# Nanobody replacements against a Lysinibacillus YlxP-like protein

Target, a YlxP-like protein from Lysinibacillus: MIVYAEVEFIIQTAHSLKEKRAVLQRMITRTKQKFNVSIAEIDHQNVWQRTKLALVAVSSSKDAAEREINHALHYLQSNPSWEQLNVWRDYL

Starting nanobody: QLQLVESGGGLVQAGGSMRLSCAASGSFDDTLAGWHRQAPGKQRELVAAIVDMGPNYLDSVKGRFTISRDNTKNTVYLQMNSLKVEDTAVYYCARGLDEKESYQYWGQGTQVTVSS

Computed backbone of the complex, before any changes:
């Protein structure tokens, strides 16, 4: 069972790609270490104050995969360095 | 109906300490809880959040502020040390997420004023 999610953030304090990528690298690395999900930036790679992340989880059950995705999304939103704009999910 | 009750705000001199409390009137599952603040003429910002893996902090408060949870009292705390004039704001507790990952419950806000 596969759960897929996309989430967008704005990083209003970023004044360069370097500052954006420092925030992004930290959050992606920590998410991979703590949750059983695959995560990557899929849009806005060259935009200072925006990012779009995709996450996927696989498990023997839909509920287990969704829980992992939700916990990862909650962790991402707990980061004060950015503000969540959108989130949506798809189930495969 | 669930309500959040914030307490602990007030006036304090720079360098001082203060603890904010956010008690919920009933039980609910909240994986994410946070403290936000809004200074006059500024946008509201997340200051500290607590999630199962532990807390996250705004860089300007890291090392000075501590968010914690006491599940027996259904209360989330913000301990603020080494306060600066820049920390002056209305502080809001937010708890519980809806299906769009937005907070369902917000406190009414508590004023924190740091004088020099």
């Amino acid at each position: 069972m596969i759960v897929y999610a996309e989430v967008e953030f704005i990083i209003q304090t970023a004044h360069s790609l370097k500052e954006k990528r420092a925030v992004l690298q930290r959050m992606i690395t920590r998410t991979k270490q703590k949750f059983n999900v695959s995560i990557a930036e899929i849009d806005h790679q060259n935009v200072w104050q925006r990012t779009k992340l995709a996450l996927v989880a696989v498990s023997s059950s839909k509920d287990a995969a969704e829980r992992e995705i939700n916990h990862a999304l909650h962790y991402l939103q707990s980061n004060p360095s950015w503000e969540q704009l959108n989130v949506w999910r798809d189930y495969l | 109906q669930l309500q959040l009750v914030e307490s602990g705000g007030g006036l304090v001199q720079a360098g001082g300490s203060m603890r904010l409390s956010c008690a919920a009137s009933g039980s609910f599952d909240d994986t994410l809880a946070g403290w936000h603040r809004q200074a006059p003429g500024k946008q509201r910002e997340l200051v500290a959040a607590i999630v199962d893996m532990g807390p996250n902090y705004l860089d300007s408060v890291k090392g000075r502020f501590t968010i914690s949870r006491d599940n027996t009292k259904n209360t989330v705390y913000l301990q603020m040390n080494s306060l600066k004039v820049e920390d002056t704001a209305v502080y809001y507790c937010a708890r519980g997420l809806d299906e769009k990952e937005s907070y369902q419950y917000w406190g009414q806000g508590t004023q924190v004023t740091v004088s020099s």

The site centres on a target helix carrying H74, Y75, Q77 and S78, with K34, F35, the loop residue P80 and the strand residues Q84, V87 and R89 nearby. Numbering runs sequentially along each chain, without an antibody scheme. All structures and binding outcomes here are computed rather than measured.

## D52E/N56R/L97Q

Problem: Binder D52 grazes target H71, N56 hydrogen-bonds to target S78, and L97 rests on target H74. What does replacing all three do?

Solution: By the model, the variant is less likely to bind, so the start remains the parent sequence. No reliable binding arrangement emerges. Arginine may be too long for the S78 bond, but no replacement is tested alone.

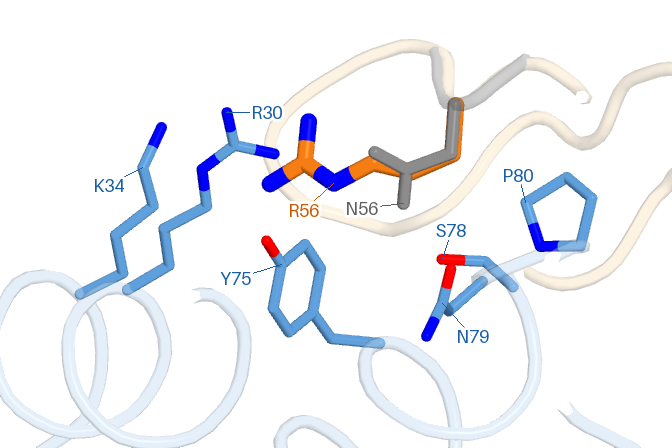
N56R overlaid on the parent pose near target S78 and P80, with the old side chain gray, the new orange and target residues blue. The close-ups each come from a single predicted structure, whose polar contacts are dashed; the text follows the consensus of the predictions, so the two can differ.

## E101N

Problem: E101, in the binder's CDR3, forms a salt bridge with target R89 and contacts H74, Q77 and V87. How does a shorter, neutral amide compare?

Solution: The model rates it more likely to bind, and it becomes the parent sequence. N101 hydrogen-bonds to target Q77, Q84 and the L73 backbone. An amide both donates and accepts hydrogen bonds, which may outweigh the lost salt bridge.

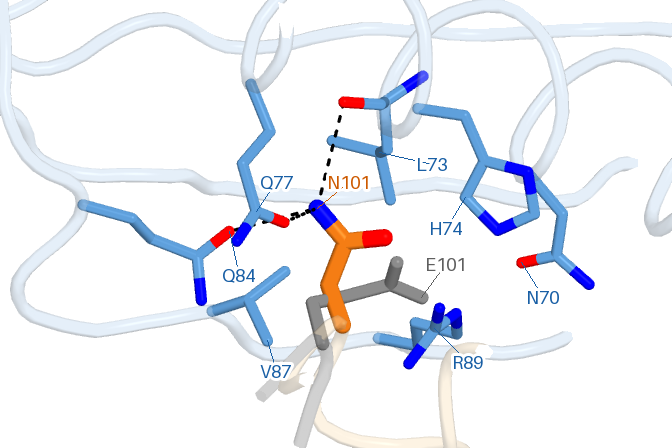
E101N with target L73, Q77, Q84 and R89.

## L97T/K100A/N101L

Problem: Binder L97 lies against target H74, K100 makes a backbone hydrogen bond to target Q84, and N101 holds its polar network. What follows from changing them together?

Solution: Binding becomes far more likely in the model, and all three replacements carry forward. L101 packs against target V87, W88 and R89, keeping a backbone bond to Q77. A100 makes a backbone bond to target H74, which T97 only brushes. Covering the strand with leucine plausibly helps, though its share cannot be separated.

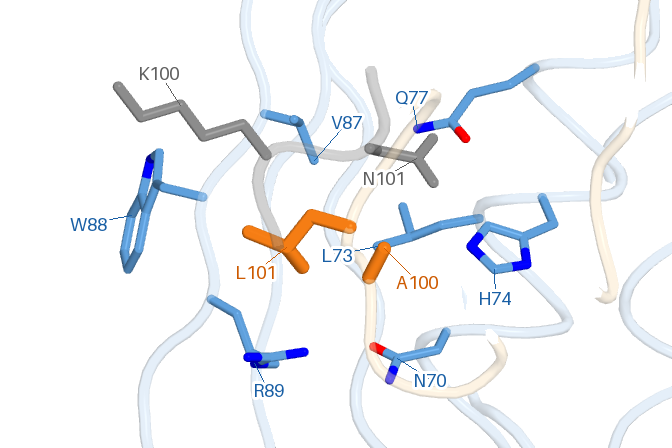
N101L and K100A with target H74, V87, W88 and R89.

## T31Y/D52Y/A100S

Problem: Binder T31 touches target H71 and hydrogen-bonds to H74, D52 has no steady partner, and A100 has its backbone bond to target H74. How do two tyrosines and a serine fare?

Solution: This variant is far less likely to bind, by the model, and is dropped. It has no dependable pose. The rings may crowd the helix, but any of the three could be responsible.

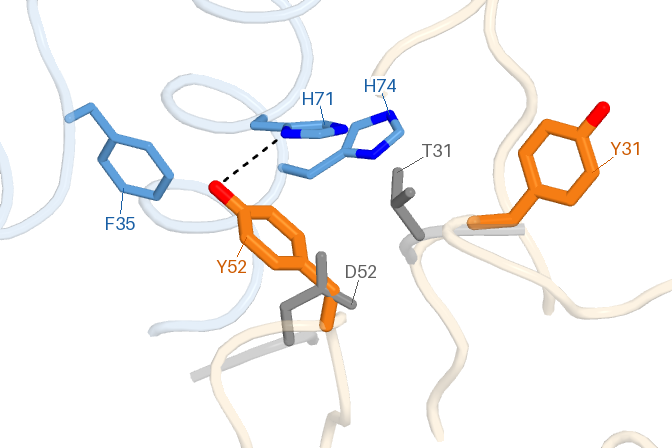
T31Y and D52Y with target F35, H71 and H74.

## Y103G

Problem: Binder Y103 only skims target Q77. What happens without its side chain?

Solution: The model makes binding far less likely and cannot place the nanobody reliably, so Y103 stays. Its faint contact does not explain this; the ring may support CDR3's shape.

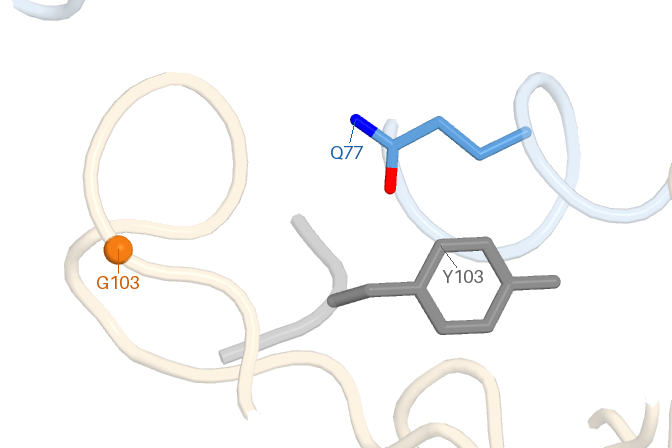
Y103G overlaid on the parent pose beside target Q77.

## L58F

Problem: L58, in the binder's CDR2, sits against target P80. How does an aromatic side chain compare?

Solution: With phenylalanine, the design is predicted far less likely to bind, and leucine stays. No convincing complex forms. Rings often stack well on proline, so the difficulty may be limited room.

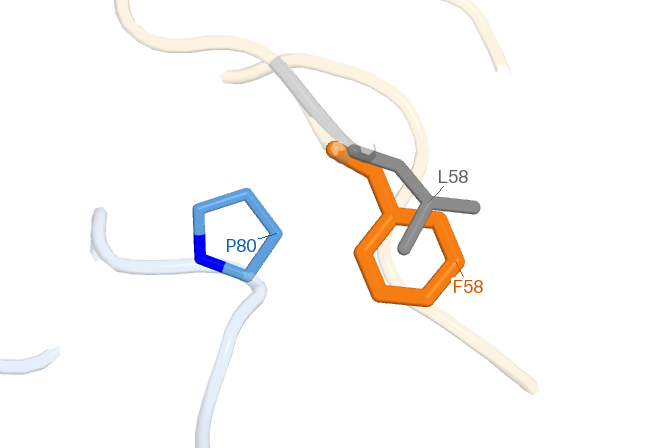
L58F overlaid on the parent pose beside target P80.

## S102Q

Problem: Binder S102 lightly touches target H74, Q77, Q84 and V87. What does a longer polar side chain change?

Solution: By the model, binding is about as likely as before, and the parent sequence stands. Q102 hydrogen-bonds to target Q84 and meets V87, while binder D98 loses its packing against target H71. These changes may cancel.

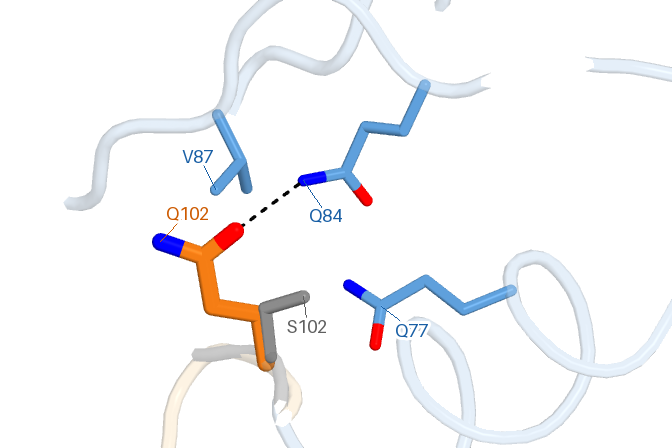
S102Q with target Q77, Q84 and V87.

## G96A

Problem: G96, early in the binder's CDR3, grazes target H74. What does adding a methyl group do?

Solution: The design is more likely to bind, by the model, and A96 joins the parent sequence. It still only grazes H74, but binder L32 now packs against target S78, and binder S102 hydrogen-bonds to target Q84. Alanine may act indirectly by steadying the loop.

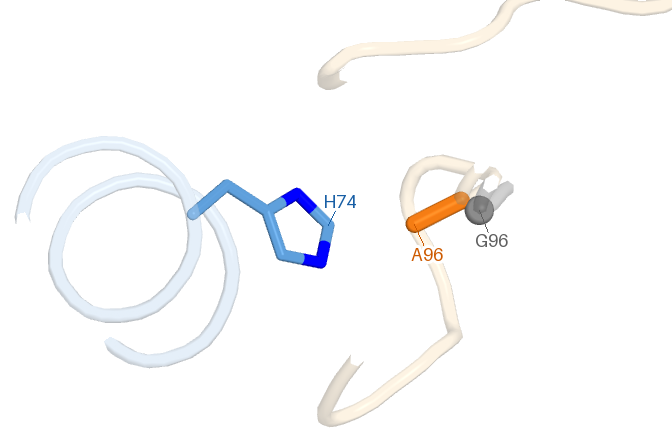
G96A beside target H74.

## A100G

Problem: Binder A100 makes a backbone hydrogen bond to target H74. What does removing its methyl group do?

Solution: Modelled binding becomes far less likely, so alanine stays. The pose is uncertain. Glycine could make the same bond, which suggests that the cost is a looser loop.

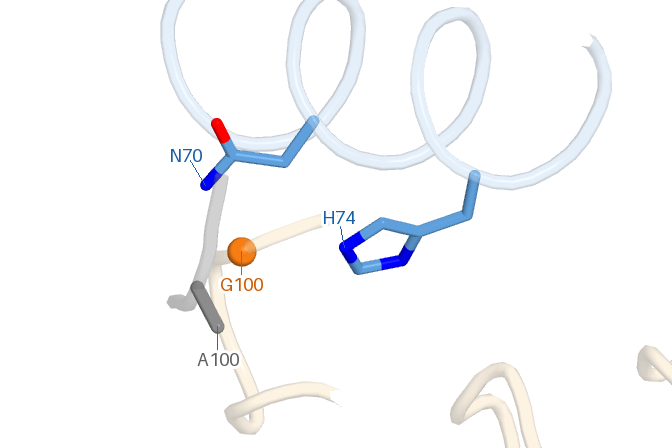
A100G overlaid on the parent pose near target N70 and H74.

## M53R

Problem: M53, in the binder's CDR2, nestles against target K34, F35 and Y75. How does arginine fare there?

Solution: The model finds it far less likely to bind, and M53 remains. No trustworthy pose appears. A positive charge probably suits neither the aromatic patch nor the neighbouring lysine.

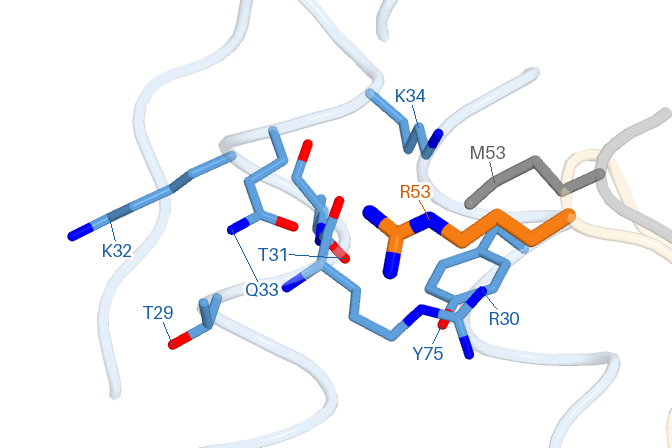
M53R overlaid on the parent pose near target R30, K34 and Y75.

## T97S/L101G/S102Y

Problem: Binder T97 brushes target H74, L101 covers target V87, W88 and R89, and S102 bonds to target Q84. What does this step do?

Solution: It leaves the design far less likely to bind in the model and is set aside. S97 makes a backbone bond to target H74, and G101 does so to target N70 and Q77. Leucine's packing is gone, however, and Y102 only skims the surface. Uncovering the strand is a plausible cause, though not isolated.

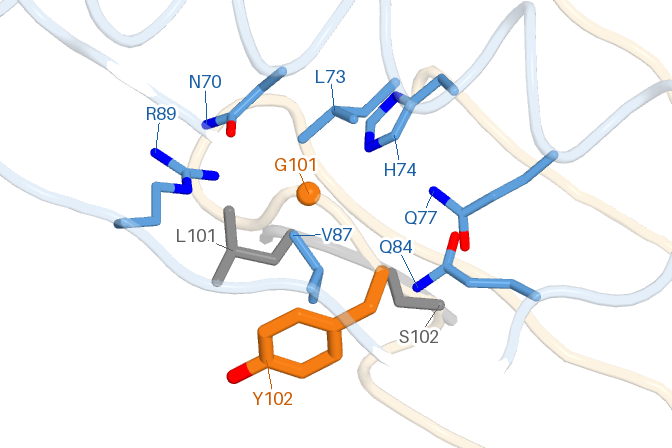
L101G and S102Y with target Q77, Q84, V87 and R89.

## N56D

Problem: Binder N56 hydrogen-bonds to target S78 and leans on P80. How does an acid of similar shape compare?

Solution: Aspartate makes binding far less likely, by the model, and is not kept. The nanobody finds no clear placement. The position may need the amide's hydrogen-bond donor, or may tolerate charge poorly.

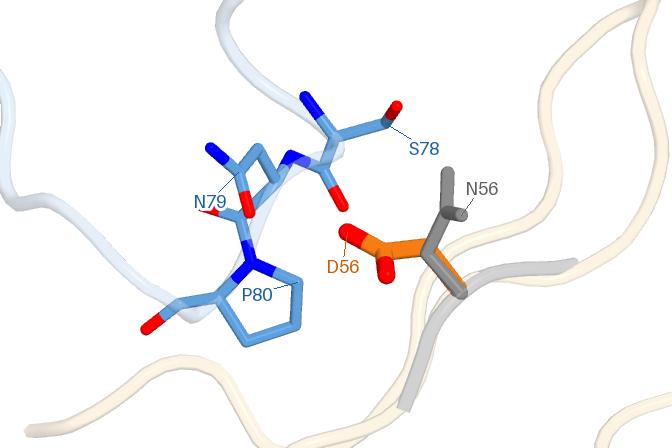
N56D overlaid on the parent pose near target S78, N79 and P80.

## D98E

Problem: Binder D98 lies against target R67 and H71, with a backbone bond to N70. What does lengthening the acid do?

Solution: The predicted likelihood of binding is essentially unchanged, so D98 stays. E98 adds a salt bridge to target R67 and a hydrogen bond to H71, while binder V51 loses its packing on target S78. The new polar contacts may only repay the cost of shedding water.

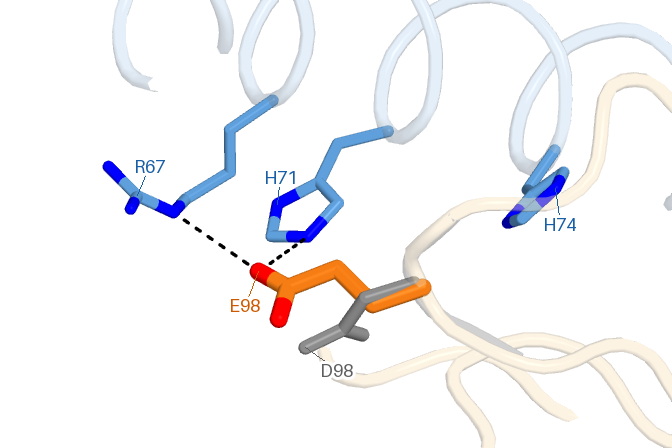
D98E with target R67, H71 and H74.

## Y57G

Problem: Binder Y57 makes only glancing contact with target P80. What follows when it becomes glycine?

Solution: The variant is computed to be far less likely to bind, and tyrosine stays. There is no settled pose. The contact alone explains little; Y57 may help position its binder neighbours N56 and L58.

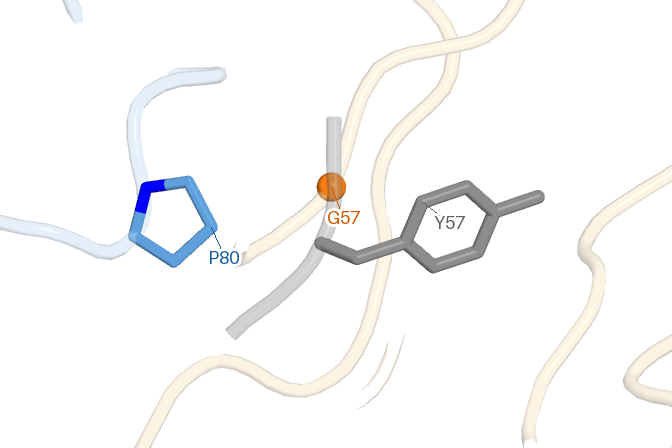
Y57G overlaid on the parent pose beside target P80.

## A49V/E99L/S102R

Problem: Binder A49 abuts target S78, E99 makes a backbone bond to target N70, and S102 bonds to target Q84. How does this combination fare?

Solution: By the model, it is far less likely to bind, and the parent sequence stands. No reliable complex results. Valine might crowd S78, or arginine be repelled by target R89, but this step cannot distinguish the causes.

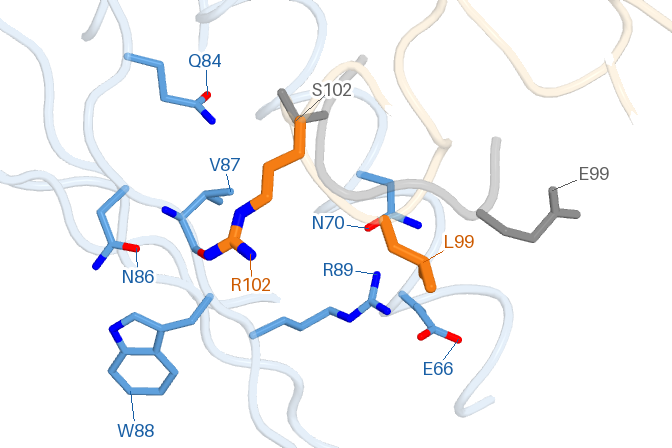
S102R and E99L overlaid on the parent pose near target N70, Q84 and R89.

## L32R

Problem: L32, in the binder's CDR1, packs against target H74 and S78. What does a long, charged side chain do here?

Solution: Binding is far less likely, the model predicts, so L32 remains. The arrangement is unresolved. Arginine probably struggles to fit against the helix while keeping its charge solvated.

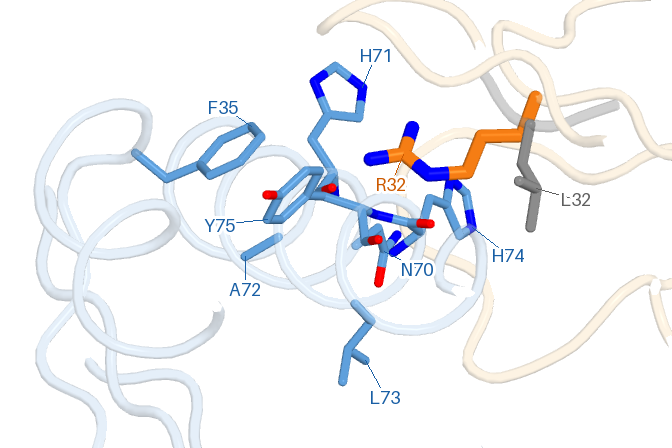
L32R overlaid on the parent pose near target H71, H74 and Y75.

## M53V/L58I/Y103S

Problem: Binder M53 meets target K34, F35 and Y75, L58 meets target P80, and Y103 skims target Q77. What comes of replacing these three?

Solution: The model judges the variant far less likely to bind, and it is discarded. No firm pose emerges. Valine may fall short of the aromatic patch, and losing the Y103 ring echoes Y103G, but the effects are entangled.

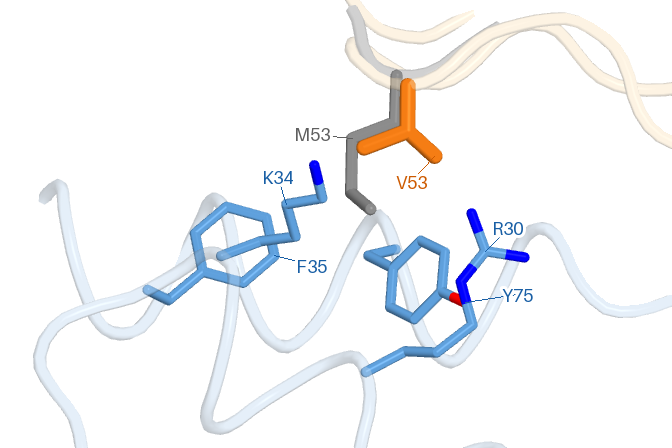
M53V overlaid on the parent pose near target K34, F35 and Y75.

## D98L/L101G/S102Y

Problem: Binder D98 contacts target R67, N70 and H71, L101 covers the target strand, and S102 bonds to target Q84. How does this step compare with the parent sequence?

Solution: It is far less likely to bind, by the model, and is not adopted. L98 keeps aspartate's partners, but G101 offers only backbone bonds to target Q77 and Q84, and Y102 hardly engages. Both variants containing L101G/S102Y fare poorly, which points to that pair without separating its members.

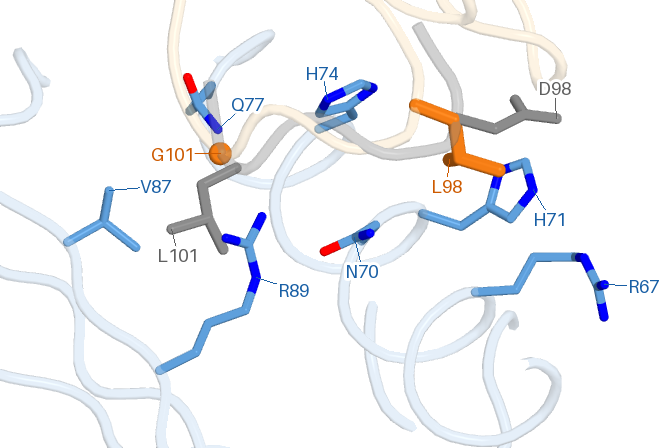
L101G and D98L with target R67, H71, V87 and R89.

## The resulting design

The best design carries G96A/L97T/K100A/E101L and is far more likely to bind than the start, by the model.

Its sequence: QLQLVESGGGLVQAGGSMRLSCAASGSFDDTLAGWHRQAPGKQRELVAAIVDMGPNYLDSVKGRFTISRDNTKNTVYLQMNSLKVEDTAVYYCARATDEALSYQYWGQGTQVTVSS

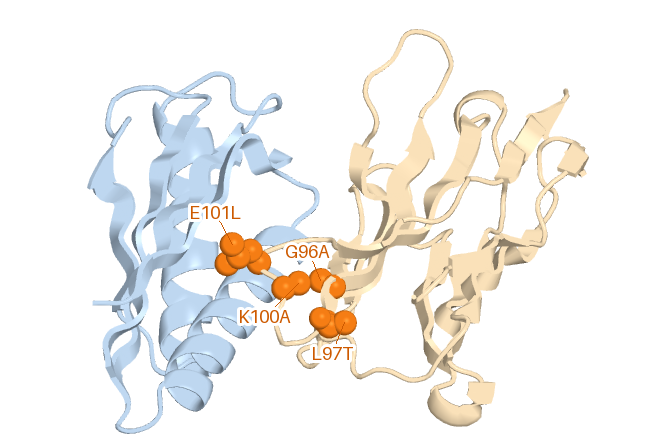
The whole final complex, target pale blue and binder pale orange, with side chains that differ from the start as orange spheres.

## What this target wants

The predictions favor uncharged side chains around the target's central helix and P80: leucine at binder positions 32 and 58, methionine at 53 against target K34, F35 and Y75, and asparagine at 56 bonding to target S78.

In CDR3, they favor a loop that hydrogen-bonds through backbone groups to target N70, H74 and Q77, with alanine at 96 and 100 and leucine at 101 over the target strand. Binder position 98 accepts either acid, and 102 accepts serine or glutamine.

They disfavor arginine at binder positions 32 and 53, aspartate at 56, phenylalanine at 58, and glycine at 57, 100 or 103. Extra polar contacts need not improve predicted binding, and residues that scarcely touch the target can still matter greatly.